Substitutions in a helical minibinder against yeast Cdc53

The starting design is an 80-residue minibinder that lays two helices against part of Cdc53 (cell division control protein 53), a cullin from Saccharomyces cerevisiae.

Target sequence: GSNKRLTEDERIEKELNTERQIFLEACIVRIMKAKRNLPHTTLVNECIAQSHQRFNAKVSMVKRAIDSLIQKGYLQRGDDGESYAYLA

Starting design: NKLVELDEEIDEMMDEVFDMYDEAKEEYEEAIEEGEDDEEIEELREELREYDRLYIKLARAFMKVLEELKKEKKREKKSQ

A model of the two together, with the target as the first chain:
Amino acid sequence: GSNKRLTEDERIEKELNTERQIFLEACIVRIMKAKRNLPHTTLVNECIAQSHQRFNAKVSMVKRAIDSLIQKGYLQRGDDGESYAYLA
Amino acid sequence: NKLVELDEEIDEMMDEVFDMYDEAKEEYEEAIEEGEDDEEIEELREELREYDRLYIKLARAFMKVLEELKKEKKREKKSQ
């Protein structure tokens, strides 16, 4: 089989998704670095607002970026389960 | 600390590119509304693409510097 090769359209879409993830992760970290602690809804809405001129960021994309940053150790979930704190 | 300074400098550059993009976007939308010719509109569209590419490059650098700062902080905590 040749399942390892991507079509040109699939390759372009994968690269776009990678760039959007990078954009959102950087966006979230910069917001949280400034604010230190924010509710989930506030962080998501601000991230969407900052990205809207460039692409239509879905809530699912932002949530995935937040989860990635928590796993990498940049963010921590708050005790109430509805907020995040910036880790140094 | 050179990494902290670099982190802050990249952060400032990202703000500047954000502002440049917003200004260029307003100019682009105004050109559409006023019915400017196709060549002018395409030039503005390409400017927007250039700012977007620059921002992604800066975002990649920002995250990389942040990762290096995190590694440096862990090494400092382990040293006695």

The binder's first helix presents Asp7, Asp11 and Asp15 to the target's Lys33 and Arg30, then runs past target Gln53 and Arg54. Its second helix covers a largely hydrophobic stretch that includes target Ile22, Phe23, Ala26, Val29 and Tyr74. All structures and binding outcomes here are computed predictions, with none measured. Each candidate is compared with the parent sequence, meaning the best design up to that point.

Candidate 1 changes Asp52 to Ser and Arg60 to Pro, and the predicted loss is large. In the parent, Asp52 forms a salt bridge with target Arg54 and Arg60 rests on target Ile22. The variant cannot be placed reliably. Proline probably disrupts the second helix, though losing the acid could also matter.

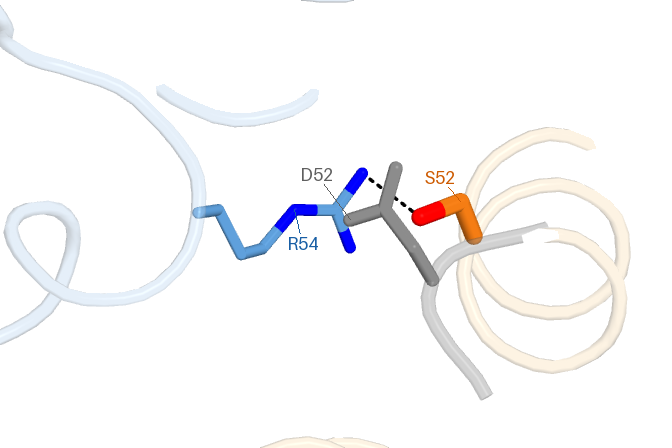
Asp52 to Ser near target Arg54, with the old side chain gray, the new one orange and the target's residues blue. These views use one predicted model apiece and draw its polar contacts as dashes; the description keeps to bonds found in a majority of the models.

Candidate 2 changes only Met63 to Phe, and predicted binding is improved. Methionine lies against target Glu25, Ala26 and Val29. Phenylalanine keeps those neighbors and also reaches target Leu69 and Tyr74, so the broad ring seems to fill this hydrophobic site better. This becomes the parent sequence.

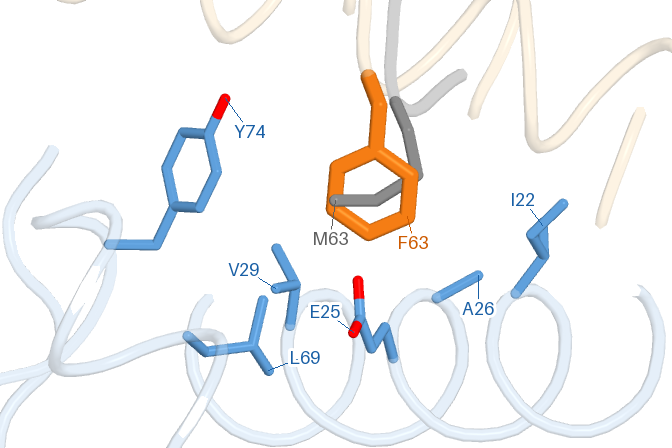
Met63 to Phe among target Ile22, Glu25, Ala26, Val29, Leu69 and Tyr74.

Candidate 3 combines Phe18 to Asp, Tyr21 to His and Lys25 to Tyr, giving a predicted gain. Position 18 trades packing on target Phe23, Gln50 and Arg54 for salt bridges to target Arg30 and Arg54. His21 stays against Arg54, while Tyr25 leans on target Gln53 where lysine bonded to its backbone. An acid between arginines makes chemical sense, but the credit is shared, and all three substitutions carry forward.

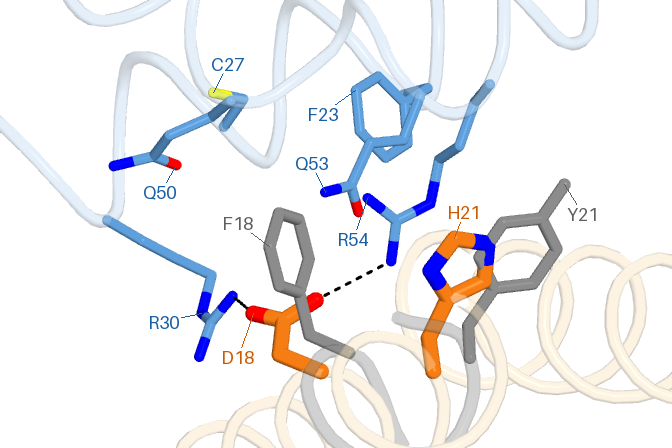
Phe18 to Asp and Tyr21 to His, with target Phe23, Cys27, Arg30, Gln50, Gln53 and Arg54.

Candidate 4, with Arg60 to Gln and Phe63 to Tyr, is a much poorer predicted binder. Gln60 only grazes target Ile22, where arginine packs. Tyr63 hydrogen bonds to the backbone of target Glu25 and Ala26 but loses target Val29. The hydroxyl may displace the ring from a good nonpolar fit, although this pair cannot establish that.

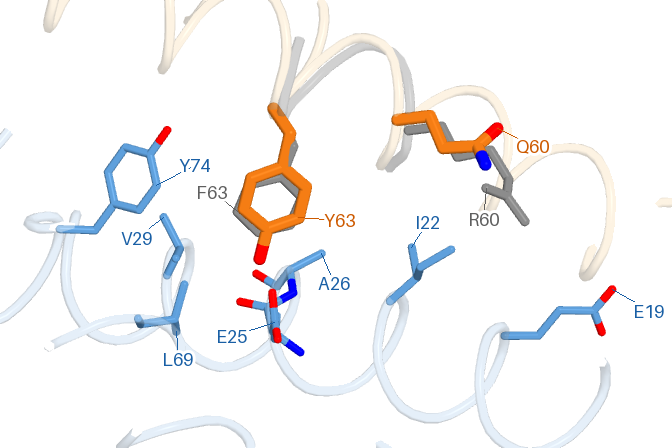
Phe63 to Tyr and Arg60 to Gln, with target Glu19, Ile22, Glu25, Ala26, Val29, Leu69 and Tyr74.

Candidate 5 changes Met14 to Arg, Asp15 to Asn and Leu66 to Tyr. Predicted binding is sharply reduced. Arg14 puts a positive charge beside target Arg30, where methionine packs, and Asn15 turns a salt bridge to that arginine into a hydrogen bond. Binder Asp11 and Phe62 lose Arg30 too. Tyr66 extends beyond target Tyr74 to Tyr86 and Ala88, but the damage around Arg30 likely outweighs any benefit.

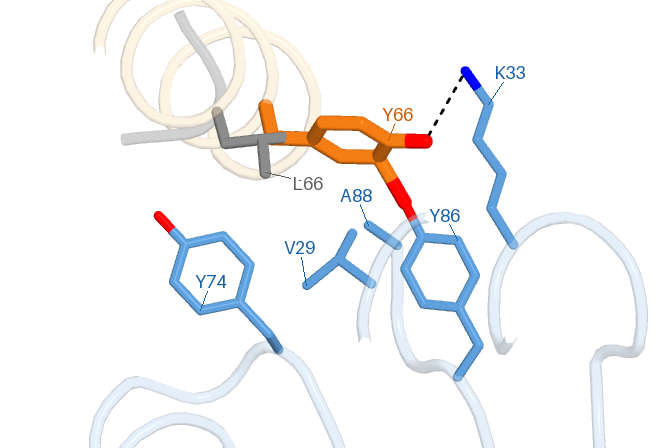
Leu66 to Tyr, with target Val29, Lys33, Tyr74, Tyr86 and Ala88.

Candidate 6 makes His21 to Tyr and Glu67 to Tyr, leaving predicted binding essentially unchanged. Either ring at 21 sits against target Arg54. Tyr67 keeps the backbone hydrogen bond with target Tyr74 while giving up the glutamate's side-chain bond. Both changes appear tolerable, unless their effects cancel, and the parent stays as it is.

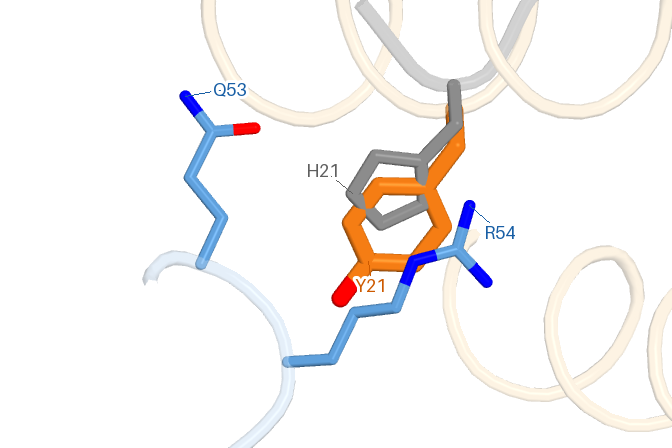
His21 to Tyr beside target Gln53 and Arg54.

Candidate 7 introduces Tyr25 to Gln, Ile56 to Gln and Lys73 to Trp, which together are expected to hurt. Gln25 retains little of the ring's contact with target Gln53. Gln56 bonds to the backbone of target Glu19 and touches target Ile22, but leaves target Phe23. Trp73 finds no lasting partner, where lysine only brushes target Ala88. Weaker packing at 25 and 56 is a plausible cause.

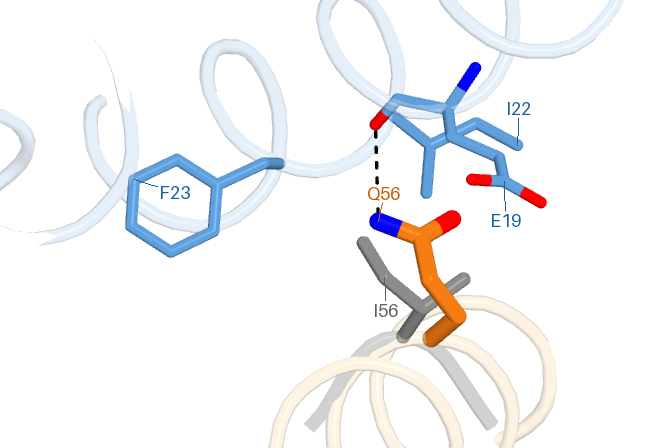
Ile56 to Gln near target Glu19, Ile22 and Phe23.

Candidate 8 has Asp52 to Arg, Phe63 to Tyr and Leu66 to Phe, for a large predicted loss. No reliable binding arrangement emerges, so only the old contacts can guide us. Arg52 reverses a charge that pairs with target Arg54, and the other substitutions enlarge side chains that pack against target Tyr74. Repulsion, crowding or both could be responsible.

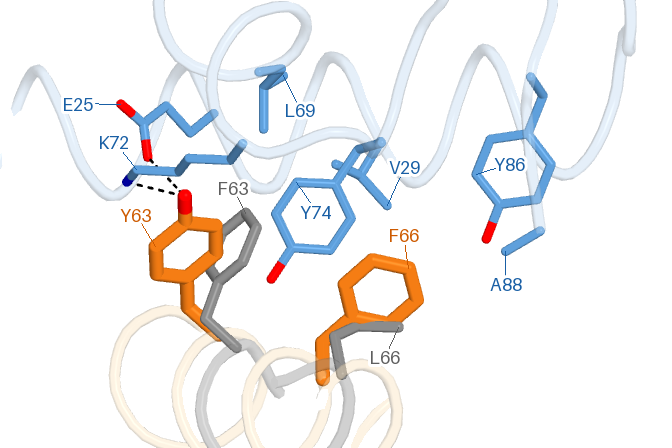
Phe63 to Tyr and Leu66 to Phe, with target Glu25, Val29, Leu69, Lys72, Tyr74, Tyr86 and Ala88.

Candidate 9 changes Asp15 to Glu, Asp22 to Asn and Tyr55 to Asn, and is expected to reduce affinity greatly. Glu15 keeps the charge but loses the salt bridge to target Arg30. Asn55 still touches target Phe23 but lacks tyrosine's hydrogen bond to Arg30, and binder Ile56 slips off Phe23. Position 22 remains marginal, so I suspect the changes at 15 and 55.

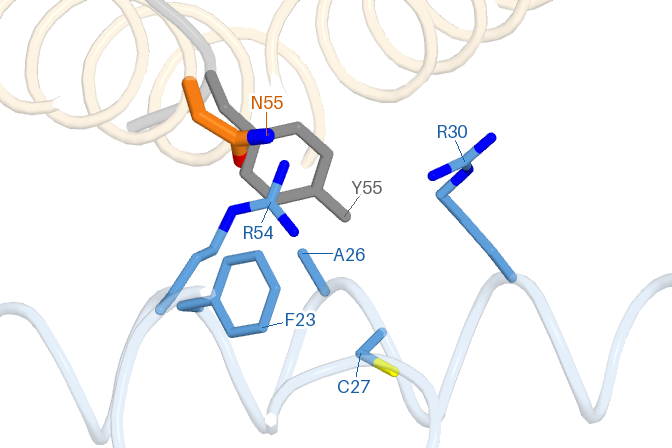
Tyr55 to Asn, with target Phe23, Ala26, Cys27, Arg30 and Arg54.

Candidate 10 pairs Glu8 to Asp with Glu68 to Ala and is a better predicted binder. Glu8 hardly meets target Lys33, whereas the shorter Asp8 forms a salt bridge with it. Neither residue at 68 holds a target contact, though alanine could favor the helix. The new bridge is the most visible explanation, and both substitutions join the parent sequence.

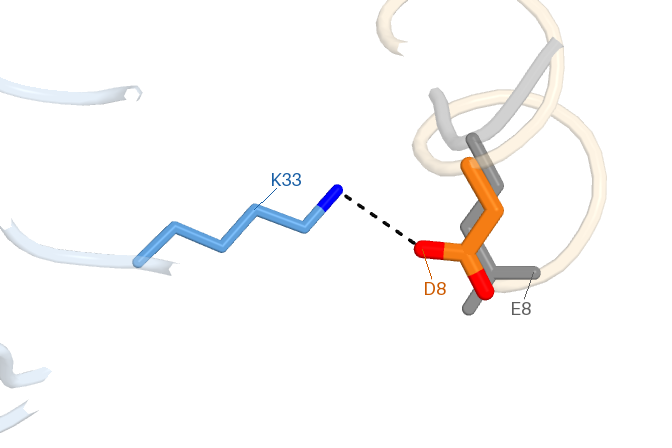
Glu8 to Asp beside target Lys33.

Candidate 11 makes Asp18 to Glu, Arg60 to Met and Phe63 to Asp. Predicted binding is reduced. Glu18 keeps target Arg30 but loses target Arg54, and position 60 stays at the fringe of target Ile22. Asp63 gives up the ring's hydrophobic packing for a salt bridge with target Lys72 and hydrogen bonds with target Tyr74, which probably compensate only in part.

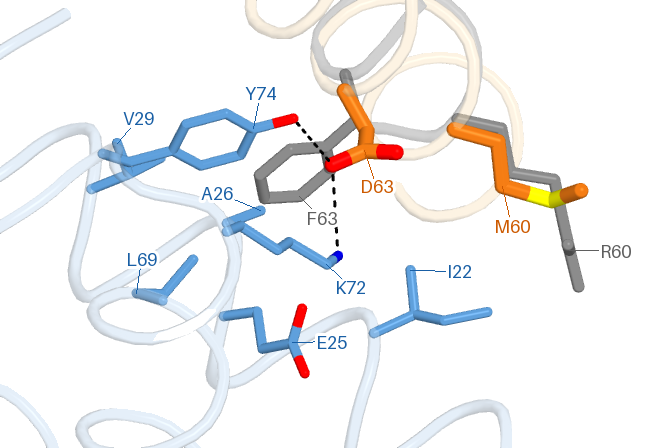
Phe63 to Asp and Arg60 to Met, with target Ile22, Glu25, Ala26, Val29, Leu69, Lys72 and Tyr74.

Candidate 12, Asp7 to Arg plus Asp22 to Glu, is expected to enhance affinity. Arg7 packs along target Lys33, replacing a salt bridge with a close like charge, while position 22 still only skims target Gln53. Binder Tyr55 picks up target Ala26. The contacts do not readily explain the gain, although binder Asp8 and Asp11 may already satisfy Lys33. Both substitutions are kept.

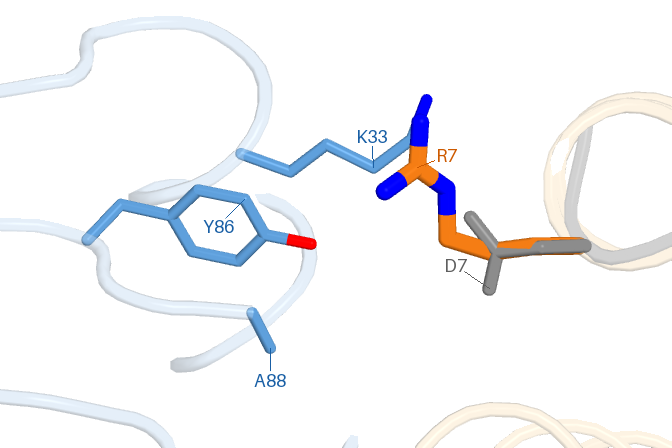
Asp7 to Arg, with target Lys33, Tyr86 and Ala88.

Candidate 13 changes Asp8 to Gly, Glu67 to Gln and Lys73 to Glu, producing a predicted loss. Gly8 gives up the bridge to target Lys33 and may loosen the helix. Gln67 loses the hydrogen bond to target Tyr74, and Glu73 has no stable partner in place of lysine's faint touch on target Leu87. The binder also shifts, making the cause hard to localize.

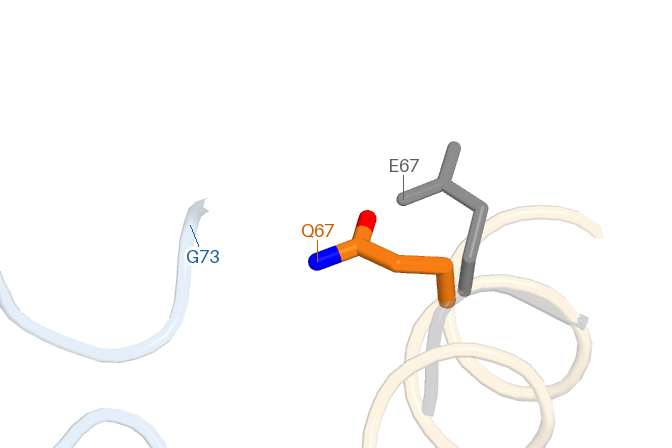
Glu67 to Gln near target Gly73, with the old binder overlaid on the new pose.

Candidate 14 carries Arg7 to Lys and Tyr55 to Glu, and these are expected to hurt badly. Lys7 keeps the like charge near target Lys33 without arginine's packing. Glu55 makes a salt bridge with target Arg30 and still touches target Phe23, but loses target Ala26, and binder Ile56 again leaves Phe23. Together with Asn55, this suggests that the ring supports packing a smaller polar group cannot.

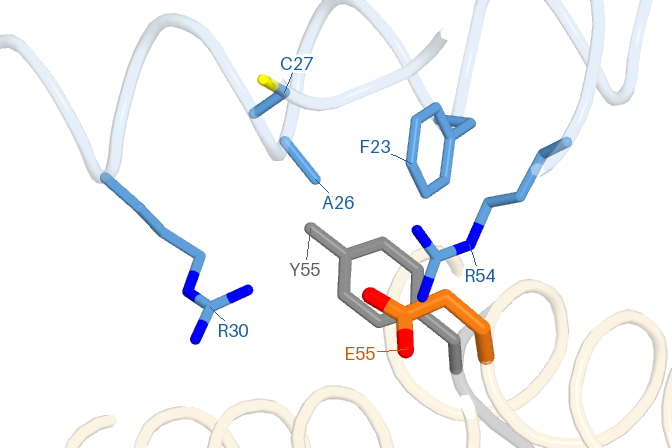
Tyr55 to Glu, with target Phe23, Ala26, Cys27, Arg30 and Arg54.

Candidate 15 changes Asp8 to Glu and His21 to Val, and predicted binding falls steeply. This time Glu8 does bridge to target Lys33, as aspartate does. Val21 keeps target Gln53 but loses the histidine's contact with target Arg54. That makes the short, branched valine, also a weak helix former, the likelier culprit.

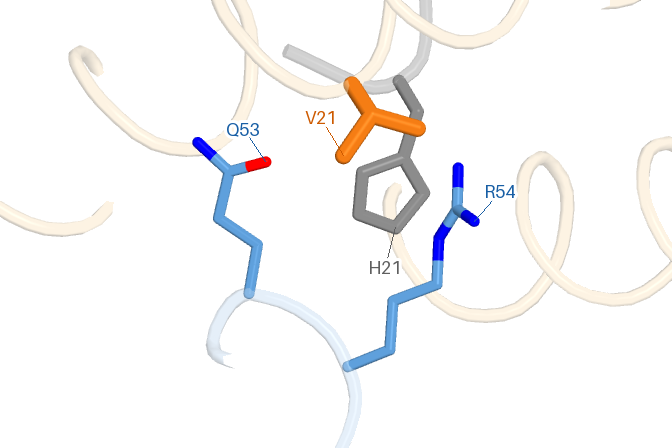
His21 to Val beside target Gln53 and Arg54.

Candidate 16 combines Asp11 to Glu, Phe63 to Tyr and Glu67 to Gln, yielding a far poorer predicted binder. Glu11 keeps the salt bridges to target Arg30 and Lys33 but drops the backbone hydrogen bond to Arg30. Gln67 bonds with target Tyr74 only through backbone. Tyr63 turns toward target Lys72, abandoning Glu25, Ala26, Val29 and Leu69, which again hints that a hydroxyl fits this site poorly.

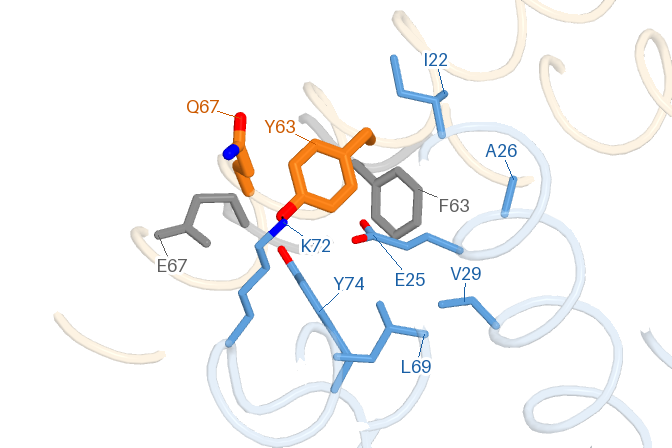
Phe63 to Tyr and Glu67 to Gln, with target Ile22, Glu25, Ala26, Val29, Leu69, Lys72 and Tyr74.

Candidate 17 makes Asp8 to Val and Tyr25 to Trp. The predicted loss is large. Val8 cannot replace the salt bridge to target Lys33, while Trp25 spreads from target Gln53 onto Arg54. The binder adopts a different pose, so the added contact may reflect a less favorable placement overall.

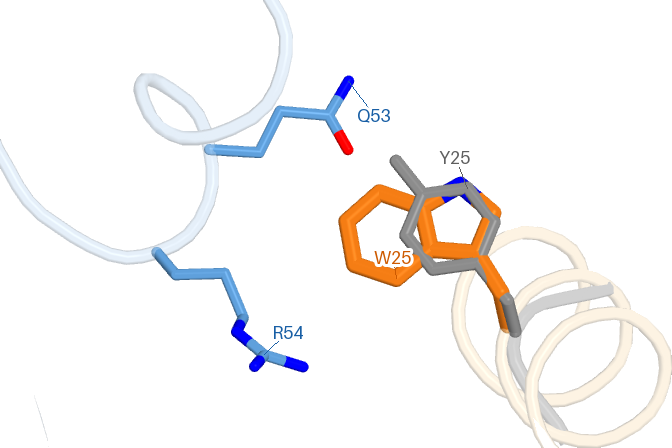
Tyr25 to Trp beside target Gln53 and Arg54, with the old binder overlaid on the new pose.

Candidate 18 changes Leu66 to Ser alone, and is expected to reduce affinity severely. Leucine spans target Val29, Tyr74 and Ala88, whereas serine reaches only Tyr74. Binder Arg7 and Tyr55 also lose packing contacts. The small polar side chain apparently leaves a hydrophobic gap that unsettles the wider interface.

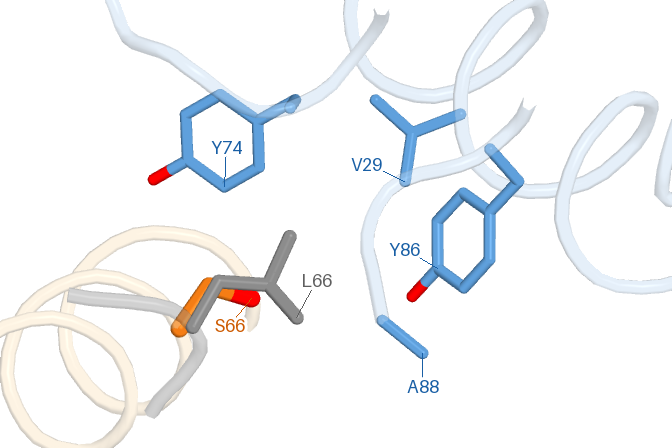
Leu66 to Ser, with target Val29, Tyr74, Tyr86 and Ala88.

Candidate 19 changes just His21 to Gln, and predicted binding is much reduced. Histidine lies against target Gln53 and Arg54, while glutamine keeps only Arg54. Losing Gln53 is unlikely to be the whole explanation, since Tyr21 lacks that contact in candidate 6 without evident cost. Across the variants, a flat aromatic ring seems to be what counts.

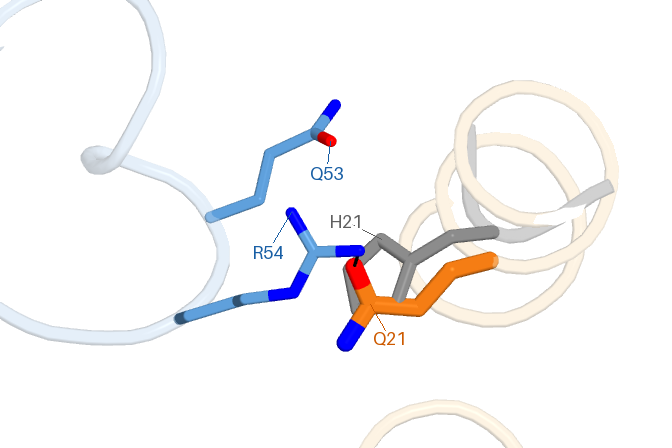
His21 to Gln beside target Gln53 and Arg54.

The best design overall is candidate 12, a far better predicted binder than the start, with a confidently modelled interface. It carries Asp7 to Arg, Glu8 to Asp, Phe18 to Asp, Tyr21 to His, Asp22 to Glu, Lys25 to Tyr, Met63 to Phe and Glu68 to Ala.

Final design: NKLVELRDEIDEMMDEVDDMHEEAYEEYEEAIEEGEDDEEIEELREELREYDRLYIKLARAFFKVLEALKKEKKREKKSQ

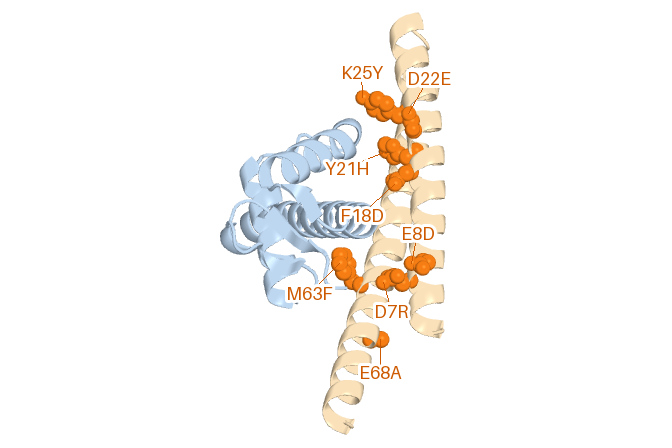
The whole final complex, with the target pale blue, the binder pale orange and the side chains that differ from the start as orange spheres.

Against this target, the predictions favor acids facing the basic residues Arg30, Lys33 and Arg54, supplied by aspartates at binder positions 8, 11, 15, 18 and 52. They also favor close hydrophobic packing, with binder Phe63 and Leu66 around target Val29 and Tyr74, binder Tyr55 and Ile56 over target Phe23, and binder Met14 and Phe62 against target Arg30. Near target Gln53 and Arg54, they prefer His or Tyr at binder position 21, with Tyr at 25. The evidence is firmest for 21, 63 and 66, where single substitutions isolate the effect.

The same predictions argue against small polar residues at binder positions 55 and 66, Tyr or Asp at 63, nonaromatic residues at 21, positive charges at 14 or 52, and proline within the second helix, although most of these appear only in combinations. Even Asp to Glu deserves caution at 11, 15 and 18, since the longer acid loses a modelled interaction at each.